# Designing a minibinder for a bacterial methyltransferase domain-containing protein

The target is a methyltransferase domain-containing protein from bacteria.

Target sequence: MKVTGEETAKIENTIKTVDLGCGPKKRAGAFGVDHFPYPGVDVVCNLNHFPWPLEGGLFNEVYASHVIEHIKSIPDFMREIYRISQDGAIVKISTPHFTSIDSWKDPTHLWHLSAEWYAPFCEPDKYLASQLSGFEVIDSEVKFSSSLRNIIPKAICYFWGQKKWEKHYAFRYPAKNIYTTLRVVKRVGQ

Starting binder sequence: GLSSFSKEIEEEEKEDEEEWKKSPDYTEEDLQLSINFNDAAAAHDAAVANDADNVAEAKRAVLDAFEALMDALGYDYEAFMIDFGGEEGEADLQ

Folding the sequences together gives this model.
């Protein structure tokens, strides 16, 4: 059975990107969501108020830059990302690393996250709802500021691995930000 | 779309670079060595991602750039490599 040319064109040519907490500098071409009506915001909404006023299965790219540290319930945040996303959607979340002063100097930050913060959402979880495990990690990378002294932690990560750095050296050689990329994995036909 | 994180990283690195340029502790030569390390790391990452023939050569370039920057900043490269390159780090030089 052939899918119609119009239906195929809509599916194949539509890249729907949402920028959650987009602020005044929304990503070009993205659907903007923020609690304050900056220019370019398409929906004014408090991301801590669930459910979000967005339809399910709408987006194939999701950005949340420096948002997750303000979210009261990270599980509910991830459930809403899962709900609004298509199967196979790419989710990009950035947040200060827990060793960065940027994680701590803003008193509205609720969480101080490690590079592996995503793990409960990528693995089966016997304690919580099944929808916690709706993601697959593509990458979760820490970046250091451009100070020349950061050659040491960059080298540790590069040659010996980021997990070794974070487990044993992170307080000695702090990072700046985490950049996590996940893929949404839904059941067949969803 | 796929380059969005790259843009965010570039903007944050640019802001960091502007801040530390106000520090009197580093020479222009030190800055160039840091750029060389970042360029070598990017080239190695690209070689790995593309399964290129020069992955080992690209990794050696990262090690060379790392050594040059450590030497310029007054770190003991050999002592560092002994500490981090022991049994846990043996595969790093392949």
């Amino acid at each position: 059975m052939k899918v119609t040319g119009e239906e195929t064109a809509k599916i194949e040519n539509t890249i729907k990107t949402v920028d959650l907490g987009c602020g005044p500098k929304k990503r070009a071409g993205a659907f903007g969501v923020d609690h304050f009506p900056y220019p370019g915001v398409d929906v004014v909404c408090n991301l801590n108020h669930f459910p979000w006023p967005l339809e399910g299965g709408l987006f194939n790219e999701v950005y949340a830059s420096h948002v997750i540290e303000h979210i009261k319930s990270i599980p509910d945040f991830m459930r809403e990302i899962y709900r609004i996303s298509q199967d196979g959607a790419i989710v990009k979340i950035s947040t200060p690393h827990f060793t960065s002063i940027d994680s701590w100097k803003d008193p509205t930050h609720l969480w101080h996250l490690s590079a592996e913060w995503y793990a409960p959402f990528c693995e089966p979880d016997k304690y919580l709802a099944s929808q916690l495990s709706g993601f697959e990690v593509i990458d979760s990378e820490v970046k250091f500021s451009s100070s020349l002294r950061n050659i040491i932690p960059k080298a540790i990560c590069y040659f010996w691995g980021q997990k070794k750095w974070e487990k044993h050296y992170a307080f000695r050689y702090p990072a700046k930000n985490i950049y996590t990329t996940l893929r949404v994995v839904k059941r067949v036909g969803q | 779309g796929l380059s969005s994180f790259s843009k965010e990283i570039e903007e944050e690195e640019k802001e960091d670079e502007e801040e530390w340029k106000k520090s009197p502790d580093y020479t222009e030569e030190d800055l160039q060595l840091s750029i060389n390390f970042n360029d070598a790391a990017a080239a190695h990452d690209a070689a790995v991602a593309n399964d290129a023939d020069n992955v080992a050569e690209a990794k050696r370039a990262v090690l060379d750039a790392f050594e040059a920057l450590m030497d310029a900043l007054g770190y003991d490269y050999e002592a560092f490599m002994i500490d981090f390159g022991g049994e846990e780090g043996e595969a790093d030089l392949q």

Every structure and binding effect described here is a computational prediction, not a measurement.

## The target's helical face and neighbouring strands

Problem 1: Classify the combined effect of the binder swaps D30Y, F80Y and F84A on binding to the target as increased, decreased, or unchanged.

Solution: Decreased, by prediction. In the starting binder, F80 and F84 of helix 4 together cover target I152, I156, W160 and Y169, while D30 of helix 2 only grazes target L148. The variant cannot be placed reliably, and no single swap can be blamed. The starting sequence remains the working design.

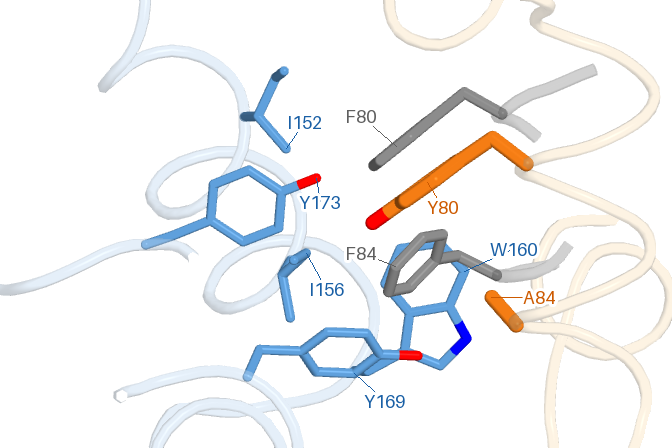
Binder swaps F80Y and F84A, with old side chains in gray, new ones in orange, and target I152, I156, W160, Y169 and Y173 in blue. Throughout, dashed lines are the polar contacts of just the one model drawn; the text goes by what most predictions agree on, which may be fewer bonds.

Problem 2: Is Y26W harmful or helpful?

Solution: Neither, the prediction suggests. Either ring at this binder loop position rests on target L148, so the larger one seems to add little. The working design keeps Y26.

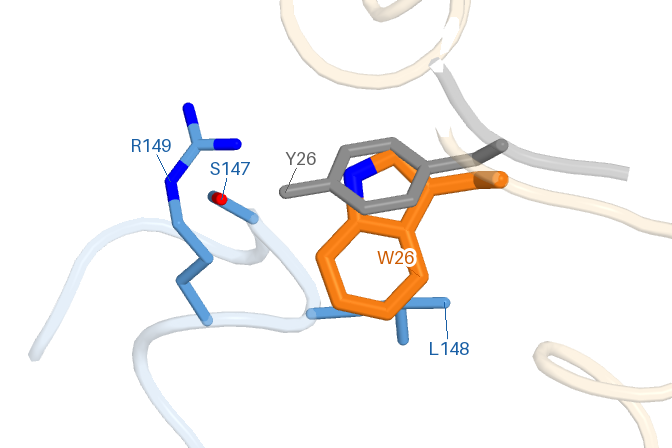
Y26W beside target S147, L148 and R149.

Problem 3: State how V62L alters the interaction between the binder and the target.

Solution: It leaves the predicted interaction essentially unaltered. On binder helix 3, leucine meets target Y158 and F159 just as valine does. Binder F66 also reaches target I152, and binder L93 reaches target F159, without clear benefit. V62 stays.

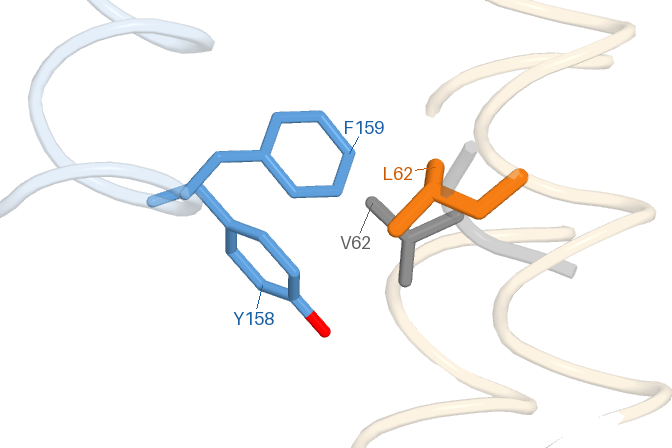
V62L with target Y158 and F159.

Problem 4: Classify the joint effect of E8L, E13D and L63E on binding as increased, decreased, or unchanged.

Solution: Decreased in the calculation, which finds no trustworthy pose. In the working design, E8 of helix 1 forms a salt bridge with target R27 and hydrogen bonds with target S65 and S94. Binder E13 only brushes target S146, and L63 of helix 3 lies against target F159.

Leucine cannot make glutamate's polar bonds, and a charge is a poor match for a nonpolar ring. Either change could explain the loss, but the trial does not separate them. All three swaps are dropped.

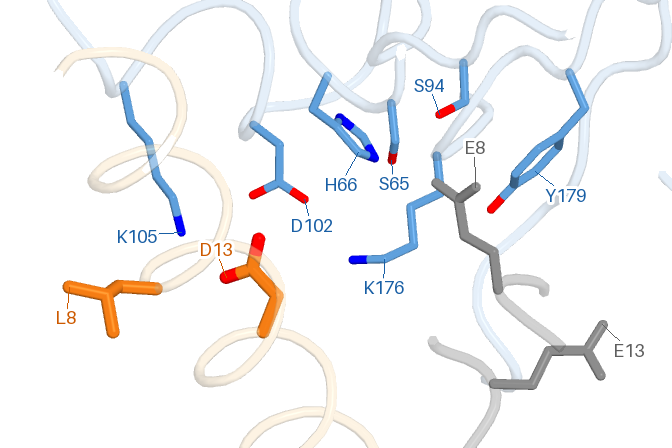
E8L and E13D laid onto the earlier design's pose, near target S65, H66, S94, K176 and Y179.

Problem 5: Is H44F harmful or helpful?

Solution: Apparently neither, as modelled. H44, on binder helix 2, hydrogen-bonds to target Y158. Phenylalanine lacks the ring nitrogens for that bond and sits against target F159 in a shifted pose. Binder A41 loses target Y158, while binder D16 gains hydrogen bonds to target S146, perhaps balancing the cost. H44 stays.

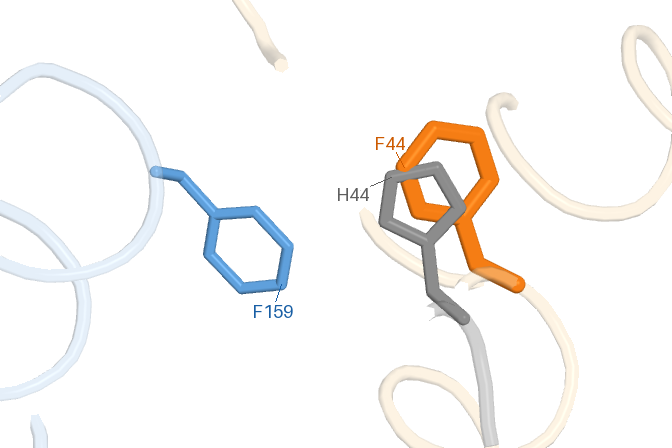
H44F near target F159, with the old binder laid onto the new pose.

## Binder helices 3 and 4 and the loop between them

Problem 6: State how F84V alters the interaction with the target.

Solution: The predicted interaction is greatly enhanced. Valine on binder helix 4 gives up target I156, keeps W160 and Y169, and gains a backbone hydrogen bond with target K164. Farther away, binder Y26 and Y75 engage target R149, and binder L93 reaches target F159.

A compact nonpolar side chain may let the binder settle more snugly. The K164 bond is unlikely to be the whole explanation, since it also appears with Y26W. F84V enters the working design.

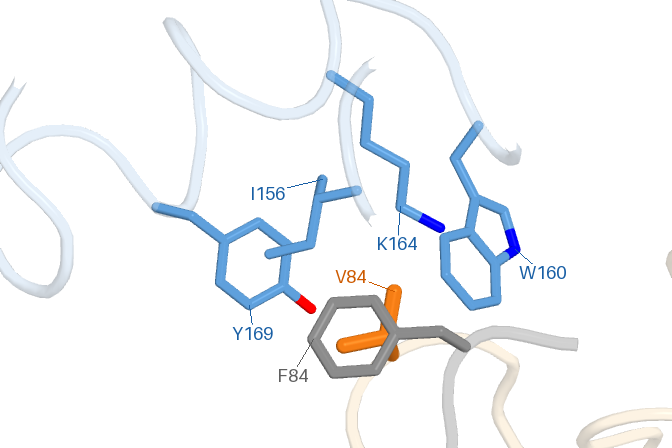
F84V among target I156, W160, K164 and Y169.

Problem 7: Classify the effect of D83E on binding as increased, decreased, or unchanged.

Solution: About unchanged, as computed. D83, on binder helix 4, hardly reaches target Y169 and R172, whereas the longer glutamate forms a salt bridge with R172. The cost of drawing charges out of water may offset their attraction. D83 stays.

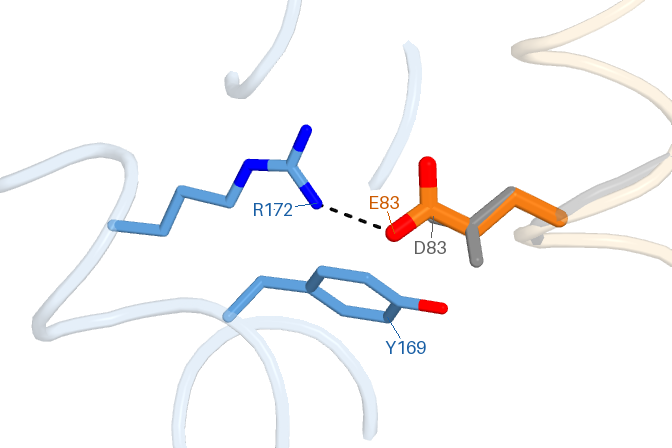
D83E beside target Y169 and R172.

Problem 8: Is V62Y harmful or helpful?

Solution: Very harmful, according to the prediction. Tyrosine still meets target Y158 and F159, but binder A41 loses its packing and backbone hydrogen bond with Y158. New hydrogen bonds near the binder's N-terminus do not compensate. Since leucine is tolerated here, the bulky, polar-tipped ring probably crowds the site. V62 stays.

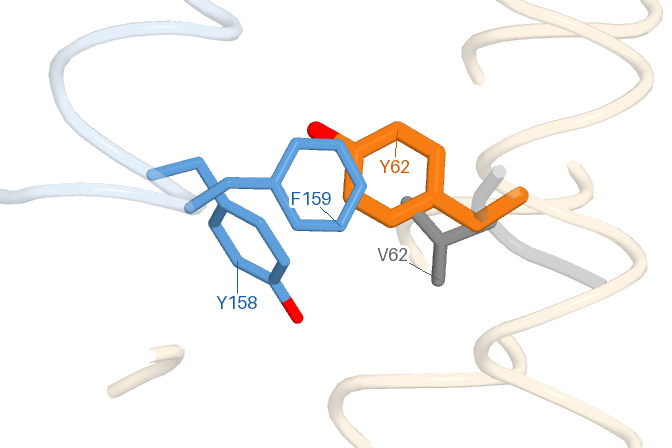
V62Y with target Y158 and F159.

Problem 9: State how Y75E alters the interaction between the two proteins.

Solution: The modelled interaction is enhanced. Y75, in the binder loop after helix 3, hydrogen-bonds to target R149 and lies against both R149 and I152. Glutamate instead forms a salt bridge with R149, plausibly a better match for its positive charge. Binder Y26 also lets go of the target, while binder D30, L33 and S34 meet target L148 or I151, so the benefit may extend beyond the charge pair. Y75E is carried forward.

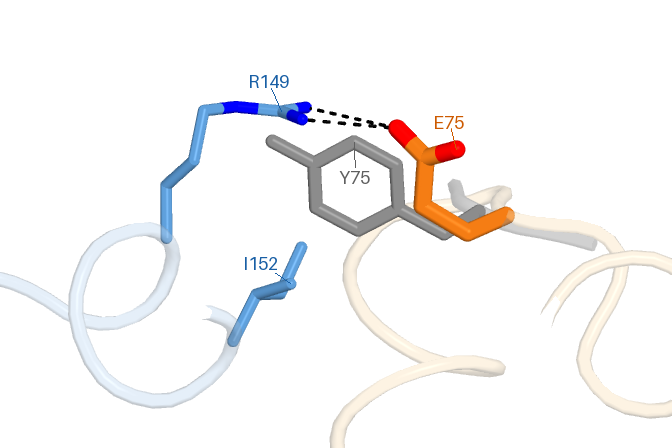
Y75E beside target R149 and I152.

## Around the target's S146 loop and adjoining surfaces

Problem 10: Classify the effect of E17V on binding as increased, decreased, or unchanged.

Solution: Predicted binding is about unchanged. This position on binder helix 1 only skims target S146 with either side chain, so its charge seems to matter little. The swap is not adopted in this trial.

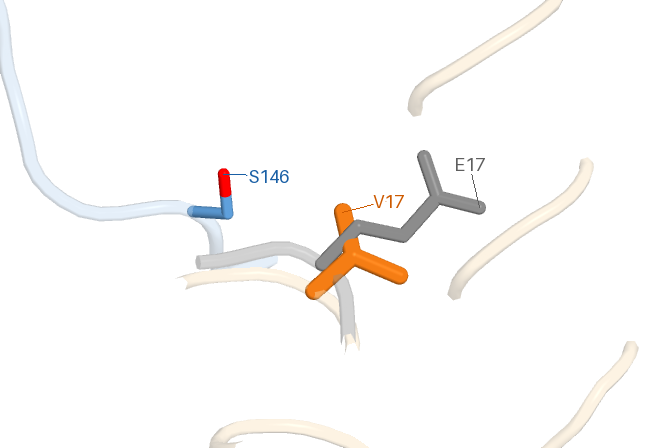
E17V near target S146.

Problem 11: Is the combination of E17V, L69V and D92M harmful or helpful?

Solution: Helpful, the calculation suggests. Binder V17 still only skims target S146, and V69 on helix 3 keeps leucine's contacts with target L148 and I151. On binder helix 5, D92 has no steady partner, but M92 lies against target F159 and W160, which binder L93 gives up.

Flexible, nonpolar methionine suits those aromatic rings and is a plausible contributor. However, only E17V has been tested alone, so credit cannot be assigned. All three swaps join the working design.

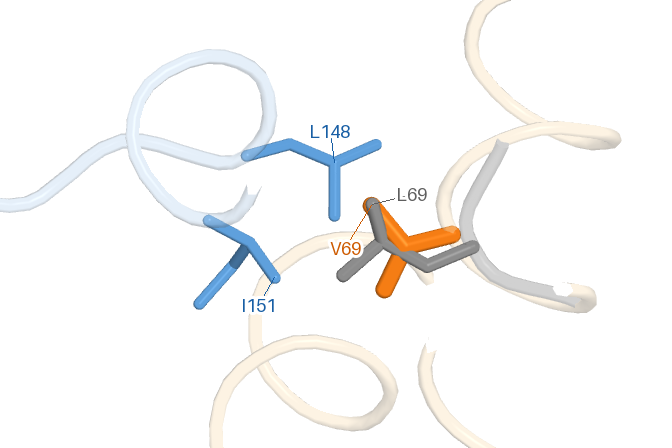
L69V with target L148 and I151.

## Along binder helix 1

Problem 12: State how F5Q alters the interaction with the target.

Solution: The computed interaction is much the same. Binder F5 spreads over target strand residues K92, I93, S94, Y179 and T180. Glutamine keeps K92 and Y179 and adds target Y63, suggesting that a ring is not essential here. F5 stays.

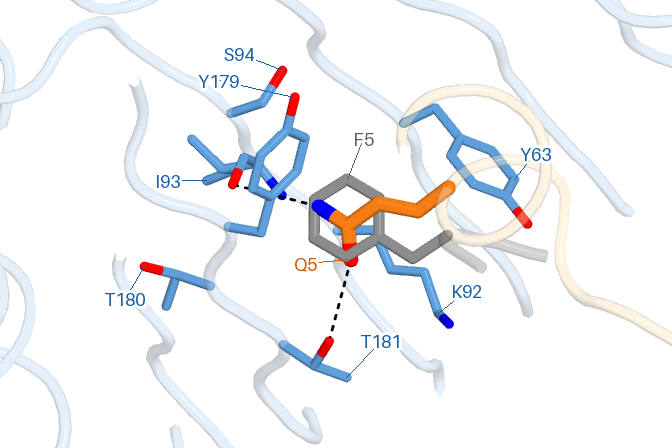
F5Q among target Y63, K92, I93, S94, Y179 and T180.

Problem 13: Classify the effect of W20N on binding as increased, decreased, or unchanged.

Solution: Roughly unchanged, by prediction. Binder W20 spans target S146, S147 and L148, while the smaller asparagine reaches only S147. New hydrogen bonds, from binder E12 to target H66 and from binder D16 to the backbone of target S146, may make up the difference. W20 stays.

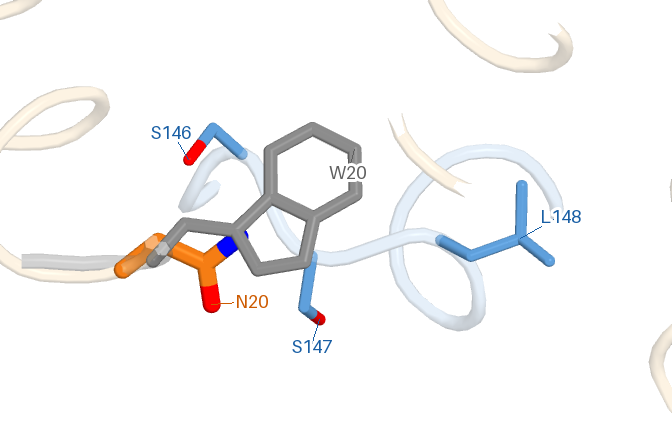
W20N beside target S146, S147 and L148.

Problem 14: Is W20Y harmful or helpful?

Solution: Neither, as far as the prediction shows. Tyrosine keeps target S146 and S147 but loses L148, and binder E12 and D16 gain the same bonds as with asparagine. The target loop seems to accept side chains of quite different sizes. The working design keeps W20.

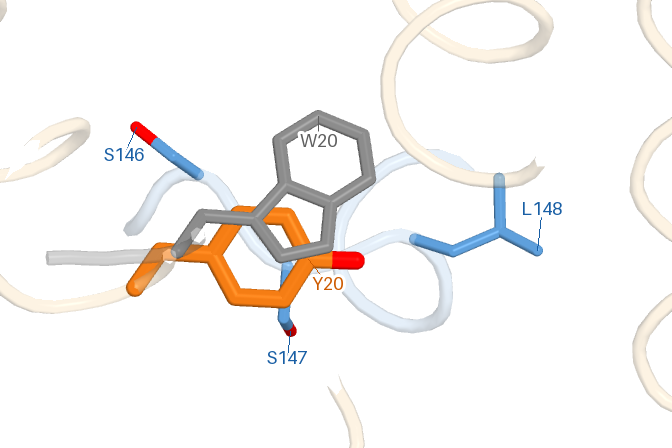
W20Y beside target S146, S147 and L148.

Problem 15: State how S6D alters the interaction between binder and target.

Solution: It leaves the modelled interaction about as it is. Neither serine nor aspartate makes a lasting contact with the target, so the added charge apparently has nothing to act on. S6 stays.

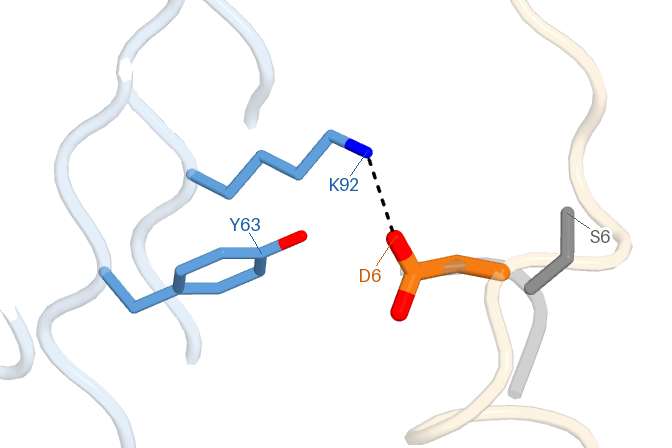
S6D with target Y63 and K92.

## Binder helices 2 and 3 against target L148 to K154

Problem 16: Classify the effect of D30N on binding as increased, decreased, or unchanged.

Solution: Essentially unchanged in the calculation. On binder helix 2, both side chains lean on target L148. Their shapes are similar, and a contact with leucine presumably makes no use of the charge. D30 stays.

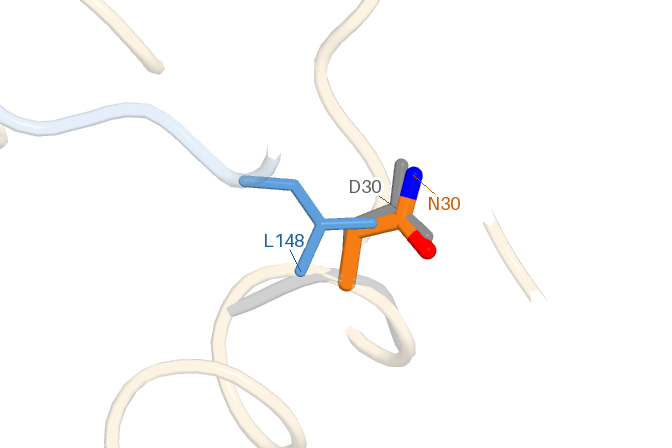
D30N next to target L148.

Problem 17: Is L73I harmful or helpful?

Solution: Neither, judging by the prediction. On binder helix 3, isoleucine meets target L148, R149 and I152 as leucine does. The site seems to accept the same nonpolar bulk with either branching. L73 stays.

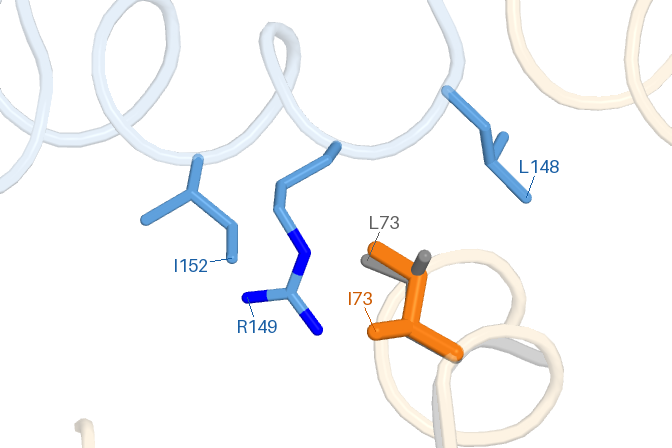
L73I among target L148, R149 and I152.

Problem 18: State how N38M alters the interaction with the target.

Solution: The predicted interaction is largely unaltered. N38, on binder helix 2, hydrogen-bonds to target K154, which methionine merely grazes. Binder H44 also stops packing against target Y158. The contacts do not explain why these losses cost so little. N38 stays.

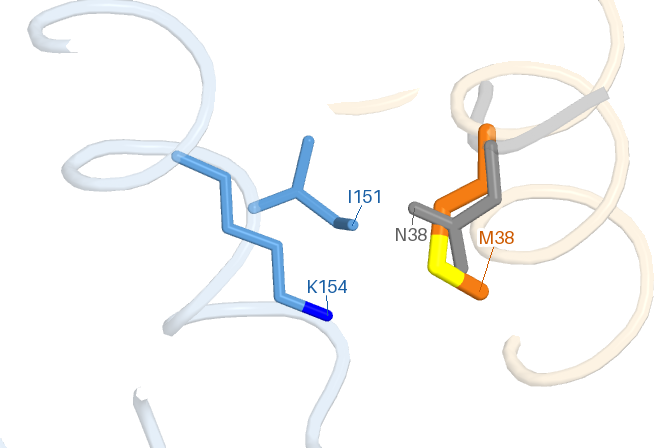
N38M near target I151 and K154.

## The whole interface

The best design overall carries E17V, L69V, Y75E, F84V and D92M. It is predicted to bind far better than the start, and its interface is modelled with confidence.

Final binder sequence: GLSSFSKEIEEEEKEDVEEWKKSPDYTEEDLQLSINFNDAAAAHDAAVANDADNVAEAKRAVLDAFEAVMDALGEDYEAFMIDVGGEEGEAMLQ

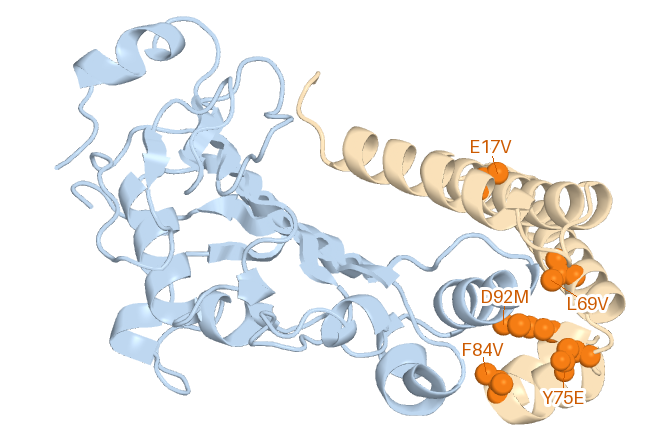
The final complex, with the target in pale blue, the binder in pale orange, and side chains that differ from the start as orange spheres.

The predictions favor a broad nonpolar face against the target's helical residues L148, I151, I152, I156, F159 and W160. Binder F37, V62, L63, F66, V69, M70, L73, F80, M81, V84 and M92 supply it. Size matters in places: valine does far better than phenylalanine at binder position 84, and position 62 accepts valine or leucine. V17, V69 and M92 show a benefit only as a group.

Around that face, the predictions favor matched polar partners, most clearly glutamate at binder position 75 opposite target R149. Binder E8 and D16 pair with target R27 and K176, binder E12 hydrogen-bonds to target N177 and Y179, and binder A41, H44 and D45 hold target Y158. An extra salt bridge does not guarantee a gain, as D83E shows, and binder positions 5, 6, 20 and 38 tolerate quite different chemistry.

The clearest thing to avoid is tyrosine at binder position 62. With less certainty, because the swaps come in groups, the predictions also argue against removing the charge at position 8 while adding one at 63, and against cutting position 84 down to alanine while placing tyrosines at 30 and 80.